# A nanobody against the loops of a cupin protein

A lone phenylalanine stood out in this binding site, the only one in a patch of proline-rich loops. It belonged to the target, a cupin domain-containing protein from Pseudomonadota.

Target sequence: MKTAAAIAGCLFVASVQAQDMGMVRKLQENKFDAVPGMPGCIGAAVQSGDPAKGPSVILFKGKAGCVVPWHWHTPTEQVMLVSGSAKFEMKGRKGSSTVGPGGYAMMPSKHVHQFRCVSACSGFVSADAAFDIHYVDAAGKEIPPDAALAKKK

Starting nanobody: QVQLVESGGGLVQAGGSLRLSCAASGRTISGYLVAWFRQAPGKEREFVAAVSGSGSTYYADSVKGRFTISRDNAKNTVFLQMNSLKPEDTAVYYCAASTAGGFPYSPDIYPYWGQGTQVTVSS

Co-folded model of the target and the binder:
Amino acid sequence: MKTAAAIAGCLFVASVQAQDMGMVRKLQENKFDAVPGMPGCIGAAVQSGDPAKGPSVILFKGKAGCVVPWHWHTPTEQVMLVSGSAKFEMKGRKGSSTVGPGGYAMMPSKHVHQFRCVSACSGFVSADAAFDIHYVDAAGKEIPPDAALAKKK
Amino acid sequence: QVQLVESGGGLVQAGGSLRLSCAASGRTISGYLVAWFRQAPGKEREFVAAVSGSGSTYYADSVKGRFTISRDNAKNTVFLQMNSLKPEDTAVYYCAASTAGGFPYSPDIYPYWGQGTQVTVSS
Repeated sequence: MKTAAAIAGCLFVASVQAQDMGMVRKLQENKFDAVPGMPGCIGAAVQSGDPAKGPSVILFKGKAGCVVPWHWHTPTEQVMLVSGSAKFEMKGRKGSSTVGPGGYAMMPSKHVHQFRCVSACSGFVSADAAFDIHYVDAAGKEIPPDAALAKKK
Repeated sequence: QVQLVESGGGLVQAGGSLRLSCAASGRTISGYLVAWFRQAPGKEREFVAAVSGSGSTYYADSVKGRFTISRDNAKNTVFLQMNSLKPEDTAVYYCAASTAGGFPYSPDIYPYWGQGTQVTVSS
């Protein structure tokens, strides 16, 4: 009735409720932070959602040569490259794929992959659940981030 | 197969100090992200502090400057030094650990949790 339902309706019918006017953000308005468990050469700026709690979109930037070693995420991840060039390697697919601006990659939930900025690169990442990162060794066994990231070649 | 056991909780007067310990067994946690969360009666569990395998530390705003998290890998233990305690710090304190990376304040990234230790701060 009125209380929650109707008021939810009023807040509700004055359009699909508390009007979501959307959001526009210029690149220069972003503040890039380190992401725990990621290489220090990657910075991230959240665009929407809360990556600690659920689905999100993040703008990332990576320095030239930055590698996120073999890993997987619980969420399905979509990457949309905006600048530079990036290399993706997917477990179970032969070879690697290098993409430039406009390039797109989709990693299903828990699918093991490796990412590299060939040149300094940036793009958007859409995740359909809370962000995590699980690094693996050559045998596919999970290892802590500091073990994965301390390793040189 | 990591087990976490918290200790060091108790009753303390406001302004006092306590040191919590999180002892791990089953596996070494030297590379793990380890965090403290707390839950007061009737409230949701909230993040307190975390330390990464590399030694980076993270704190909730409500405890910055008063609490210090540290790790001793030789003892397979993480500590929470709590100074300048306030009645609002009263809660059950839980230790959590993960091999994953992510946002330290997200409880979802931690598969391993201790049973908790009660901290009570009286006025």

Every structure and every change in binding came from computer prediction, with nothing measured at the bench. Numbering ran sequentially along each chain, without an antibody scheme.

The nanobody initially bound mainly through CDR3, whose Phe103 met that target phenylalanine, Phe131. Each variant was built from the incumbent, the best design so far, and compared with it.

## CDR3 and the neighboring loops

The first variant combined arginine in place of Ser30, glutamate in place of Tyr58 and leucine in place of Gly101, and predicted affinity was far lower. The model could not place it confidently. Ser30 in CDR1 had made no lasting contact, Tyr58 in CDR2 had rested on target Pro36, and Gly101 had shared a backbone hydrogen bond with target Ile133. No single mutation could be blamed.

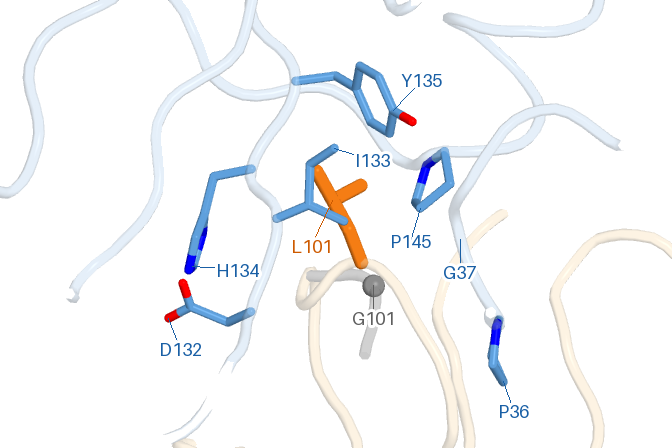
Leucine in place of Gly101, laid onto the earlier pose near target Pro36, Ile133 and His134, with the old side chain gray, the new one orange and the target blue. Each close-up shows one of several predicted models, with close polar atoms joined by dashes; some don't hold up in repeat predictions, and the text doesn't count them.

## The edge at target Glu142 and Pro144

With phenylalanine in place of Thr99, predicted affinity decreased. The ring touched target Glu142 and Pro144 but gave up threonine's hydrogen bond to Glu142. A new bond from nanobody Tyr105 to target Asp50 evidently did not compensate.

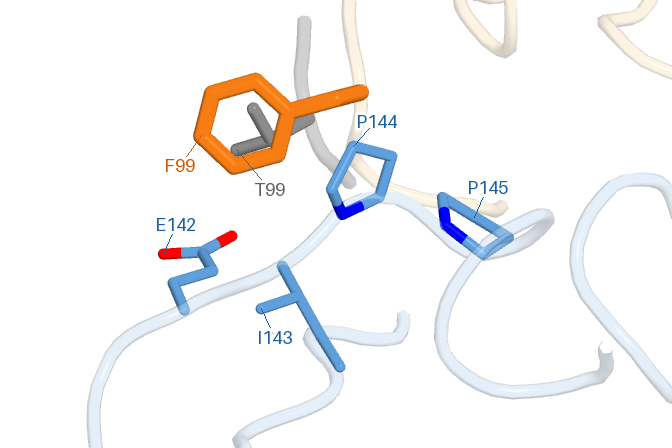
Phenylalanine in place of Thr99, beside target Glu142 and Pro144.

Leucine in place of Thr99 was predicted to boost binding, and this variant became the incumbent. Leucine also traded the hydrogen bond for nonpolar contact with target Glu142 and Pro144, while nanobody Phe103 took over from Tyr58 against target Pro36. Since leucine and phenylalanine reached the same partners, the smaller, more flexible side chain may simply have fitted better.

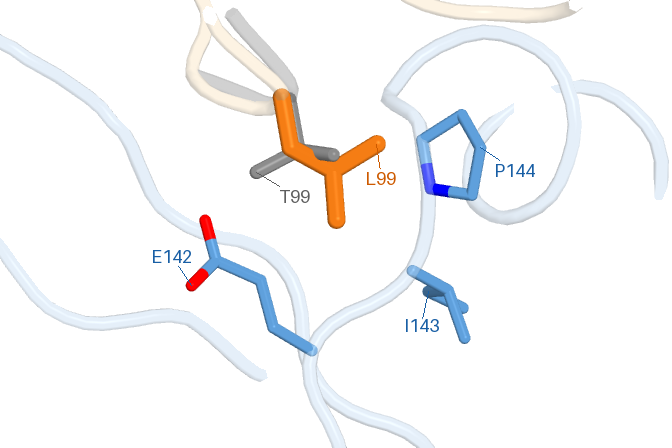
Leucine in place of Thr99, beside target Glu142 and Pro144.

## Around target Ala52 and Phe131

Lysine in place of Ile109 lowered predicted affinity. Like isoleucine, it only grazed target Phe131 and Asp132, forming no salt bridge with the aspartate. Nanobody Ser106 meanwhile lost its hold on target Ala52, a possible source of the decline.

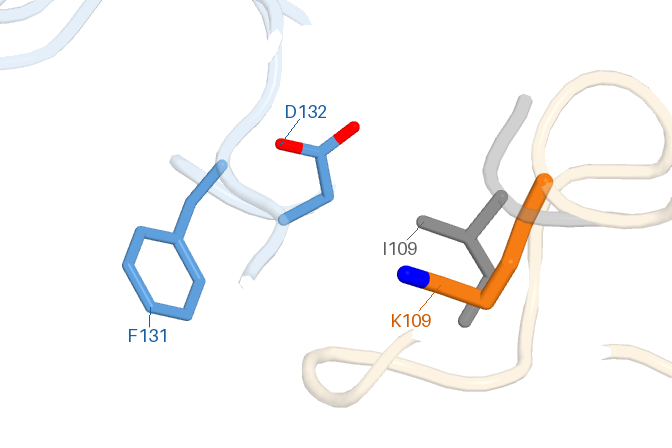
Lysine in place of Ile109, near target Phe131 and Asp132.

Aspartate in place of Ser106 was predicted to be very damaging. Serine had nestled against target Ala52 and hydrogen-bonded to its backbone, whereas aspartate kept no stable contact. A carboxylate was probably a poor substitute for a small hydroxyl that could donate a hydrogen bond.

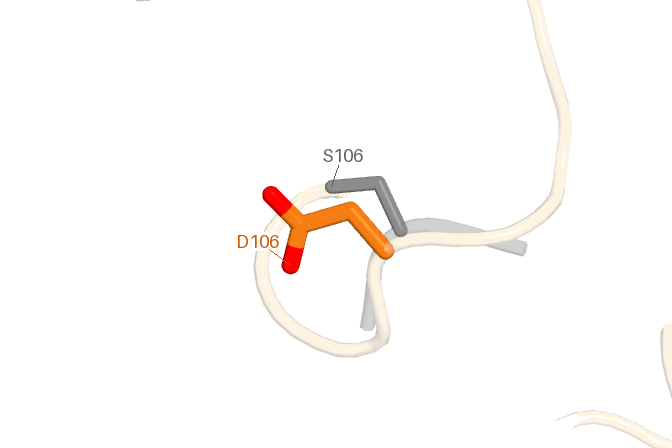
Aspartate in place of Ser106, with the old binder laid onto the new pose and no target residue close enough to draw.

Predicted affinity fell sharply with glutamine in place of Phe103, and no reliable binding arrangement emerged. The ring had lain against target Pro36, Pro51, Ala52 and Phe131, a nonpolar cluster that a polar amide presumably served badly.

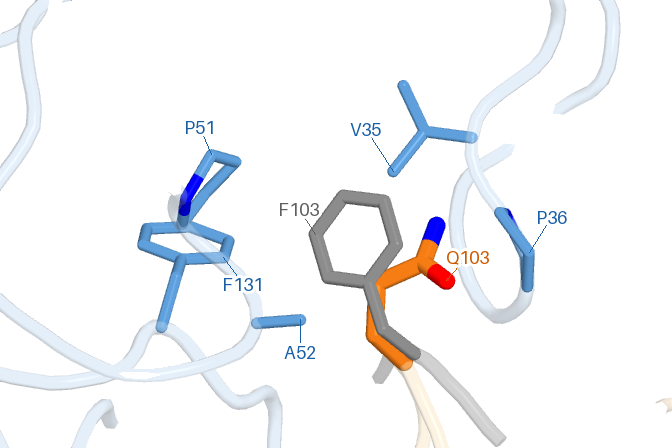
Glutamine in place of Phe103, with target Pro36, Pro51, Ala52 and Phe131.

## Across the CDR3 contact surface

Together, valine in place of Leu33, phenylalanine in place of Leu99 and threonine in place of Ser106 were predicted to diminish binding greatly. The complex became uncertain. Leu33 in CDR1 had lacked steady contacts, but Leu99 had covered target Glu142 and Pro144, and Ser106 had held target Ala52. Phenylalanine at 99 had already fared poorly, though the other mutations could also have contributed.

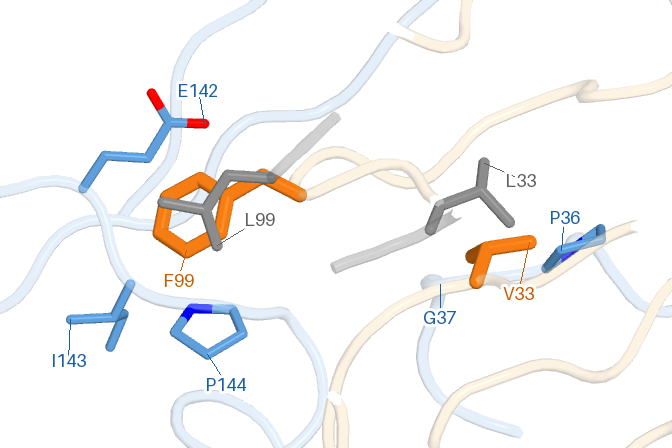
Phenylalanine in place of Leu99 and valine in place of Leu33, with target Pro36, Gly37, Glu142 and Pro144.

Phenylalanine in place of Gly101 gave much lower predicted affinity, with no convincing placement on the target. Glycine had hydrogen-bonded to target Ile133, backbone to backbone. Such a close approach may have left no room for a large side chain, or required glycine's unusual flexibility.

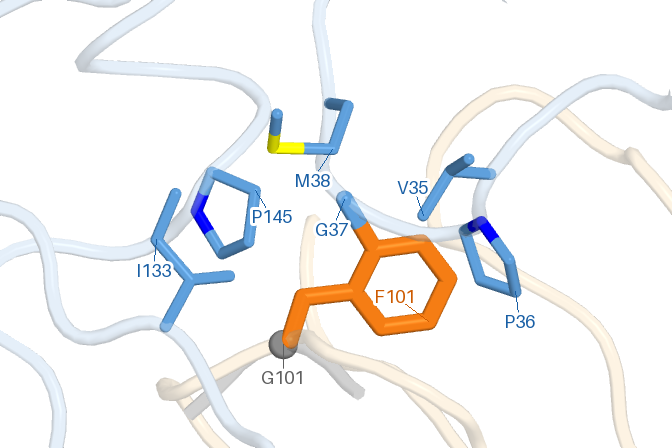
Phenylalanine in place of Gly101, near target Pro36, Gly37 and Ile133.

Asparagine in place of Gly31, valine in place of Tyr58 and alanine in place of Gly102 were jointly predicted to be highly damaging. The model again found no dependable fit. Gly31 in CDR1 had only brushed target Pro144, and Tyr58 had no steady partner in this incumbent. Gly102, with its backbone bond to target Pro36, was the natural suspect, but it was never mutated alone.

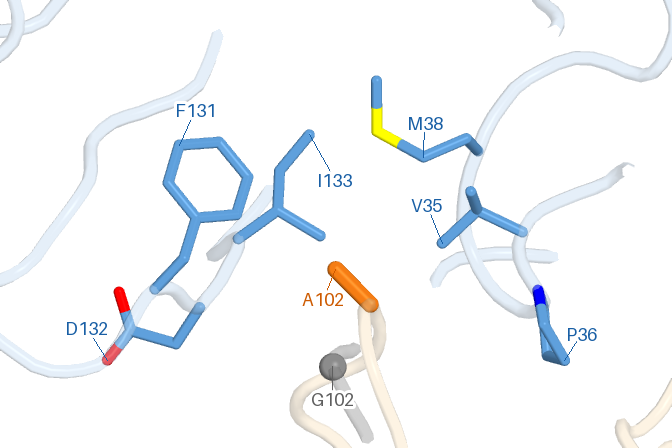
Alanine in place of Gly102, near target Val35, Pro36 and Phe131.

## Along the target segment from Phe131 to His134

Predicted affinity increased with leucine in place of Ile109, which was carried forward. Where isoleucine had skimmed target Phe131 and Asp132, leucine settled against Asp132. The two side chains are isomers, so moving the branch outward probably improved the fit.

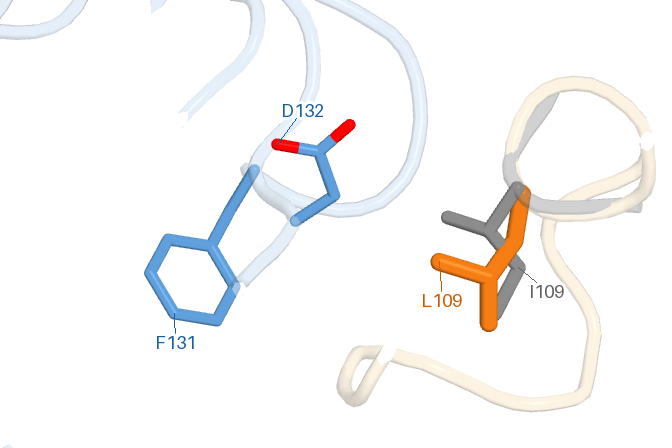
Leucine in place of Ile109, beside target Phe131 and Asp132.

A variant with leucine in place of Gly31, tyrosine in place of Ala100 and asparagine in place of Leu109 had far lower predicted affinity. Its position on the target was unresolved. Previously, Gly31 had brushed target Pro144, Ala100 had sat against target His134 and Leu109 against target Asp132. Added bulk or lost nonpolar contact could each have been responsible.

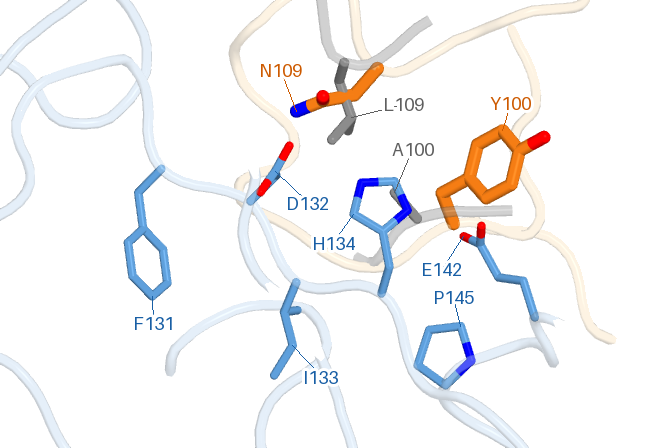
Tyrosine in place of Ala100 and asparagine in place of Leu109, with target Asp132, Ile133 and His134.

Leucine in place of Gly31, leucine in place of Gly101 and histidine in place of Pro104 were predicted to diminish binding severely, leaving no trustworthy complex. Besides enlarging the glycines beside target Pro144 and Ile133, they removed a rigid proline that had leaned on target Pro36. The result fitted a need for glycine at 101 without isolating it.

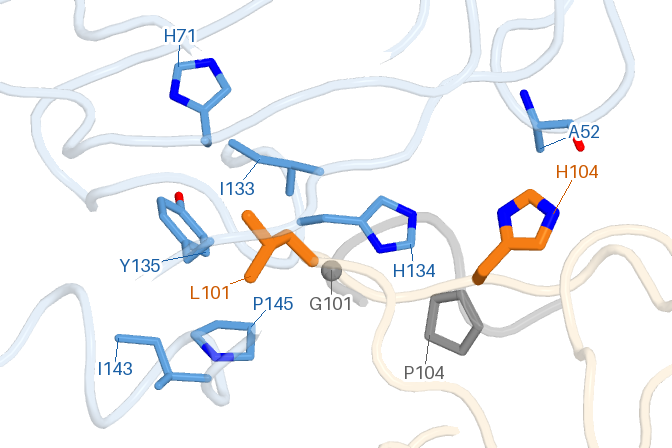
Leucine in place of Gly101 and histidine in place of Pro104, laid onto the earlier pose near target Ala52, Ile133 and His134.

## The patch around target Pro51 and Lys53

Glycine in place of Phe103 was predicted to be severely damaging, and the model could not settle on a pose. No side chain remained to cover target Pro36, Pro51, Ala52 and Phe131.

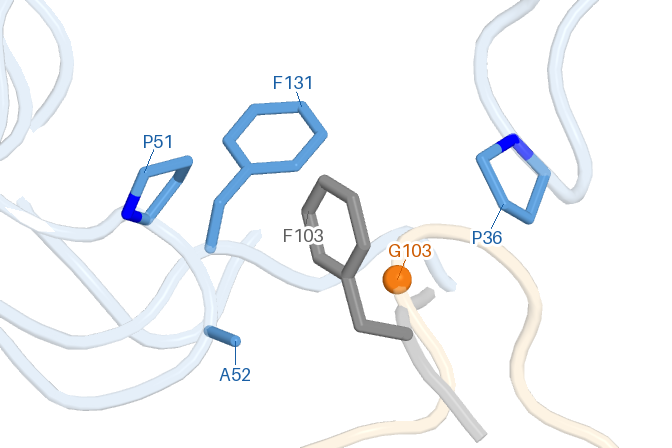
Glycine in place of Phe103, with target Pro36, Pro51, Ala52 and Phe131.

With valine in place of Phe103, predicted affinity was also much lower. Of the ring's four target partners, valine kept only Ala52. Being hydrophobic was apparently insufficient without the ring's reach.

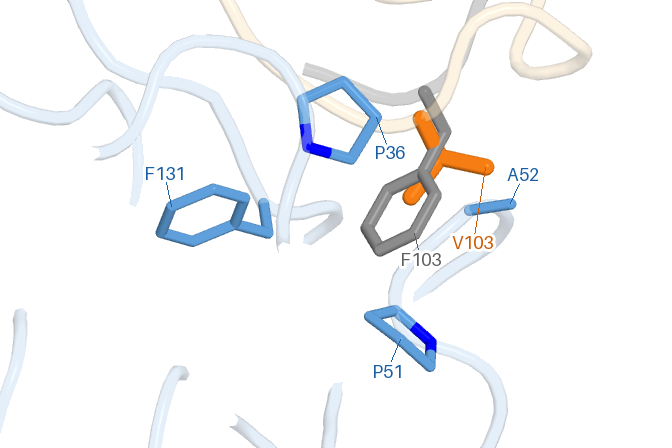
Valine in place of Phe103, with target Pro36, Pro51, Ala52 and Phe131.

Threonine in place of Ser98, glutamine in place of Tyr105 and lysine in place of Asp108 were together predicted to be advantageous, producing a new incumbent. Position 98 still had no steady contact, and glutamine touched target Ala52 as tyrosine had. Lysine added a hydrogen bond to the backbone of target Lys53, where aspartate had made none. That bond was a plausible explanation, although the three mutations shared the credit.

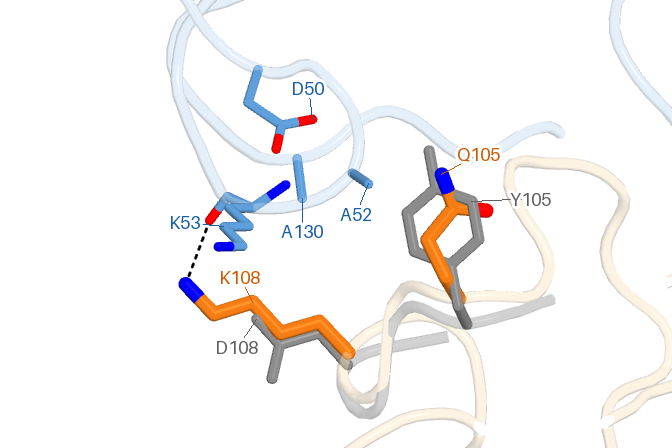
Glutamine in place of Tyr105 and lysine in place of Asp108, near target Asp50, Ala52 and Lys53.

Serine in place of Thr98, aspartate in place of Lys108 and alanine in place of Leu109 decreased predicted affinity steeply. The bond to target Lys53 vanished, alanine only skimmed target Asp132 and His134, and serine grazed His134. Elsewhere, nanobody Tyr58 and Gly102 let go of target Pro36, and Ser54 lost a hydrogen bond to target Asp146. Phe103 gained contact with target Pro36 and Gln105 a backbone bond to target Ala52, but these apparently could not offset the losses.

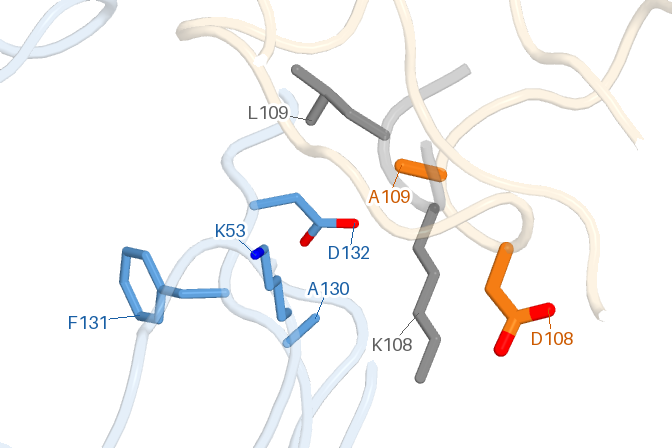
Alanine in place of Leu109 and aspartate in place of Lys108, near target Lys53, Phe131 and Asp132.

Threonine in place of Phe103 was predicted to diminish binding greatly. In this incumbent the ring had spanned target Val35, Pro51, Ala52 and Phe131. Threonine reached only Ala52, which nanobody Gln105 no longer touched. As with valine, a short branched side chain seemed unable to cover the patch.

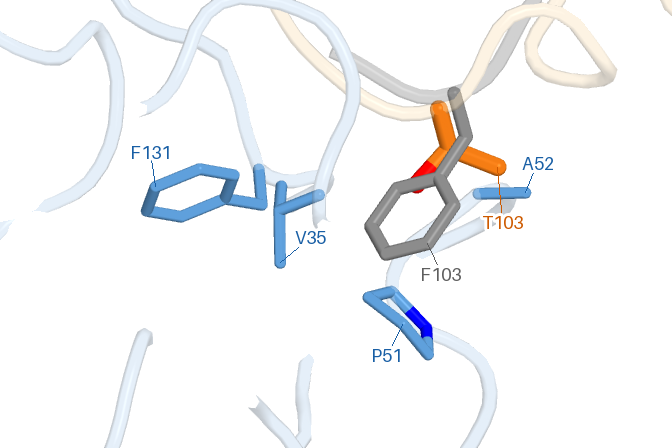
Threonine in place of Phe103, with target Val35, Pro51, Ala52 and Phe131.

## The whole interface

The best design carried Thr98, Leu99, Gln105, Lys108 and Leu109, all in CDR3. Its predicted affinity was far higher than at the start, and its interface was modelled confidently.

Final nanobody: QVQLVESGGGLVQAGGSLRLSCAASGRTISGYLVAWFRQAPGKEREFVAAVSGSGSTYYADSVKGRFTISRDNAKNTVFLQMNSLKPEDTAVYYCAATLAGGFPQSPKLYPYWGQGTQVTVSS

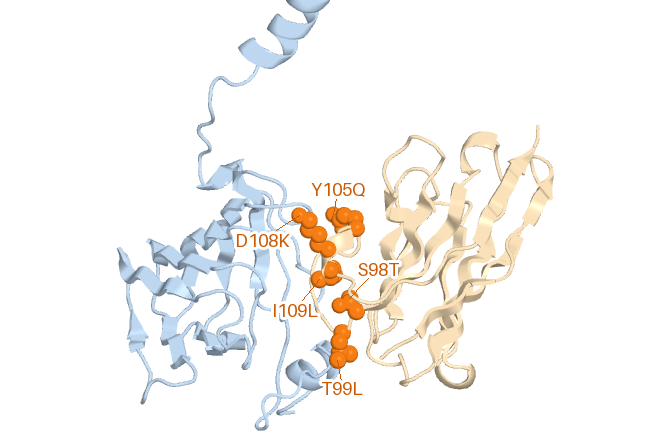
The final complex, with the target pale blue, the nanobody pale orange and the side chains that differ from the start as orange spheres.

The predictions favored a CDR3 anchored by the large nonpolar ring of Phe103 against target Val35, Pro51, Ala52 and Phe131. They favored keeping Gly101 and Gly102 for backbone bonds to target Ile133 and Pro36, with firmer evidence for Gly101, and the small hydroxyl of Ser106 for target Ala52.

Around that core, leucine suited both position 99, against target Glu142 and Pro144, and position 109, against target Asp132. Lys108 reached the backbone of target Lys53, though its benefit was seen only alongside Thr98 and Gln105.

The predictions argued against a small or polar residue at 103, bulk at 101, phenylalanine at 99, aspartate at 106 and lysine at 109. Even beside the target's acidic residues, they favored a well-fitted nonpolar side chain.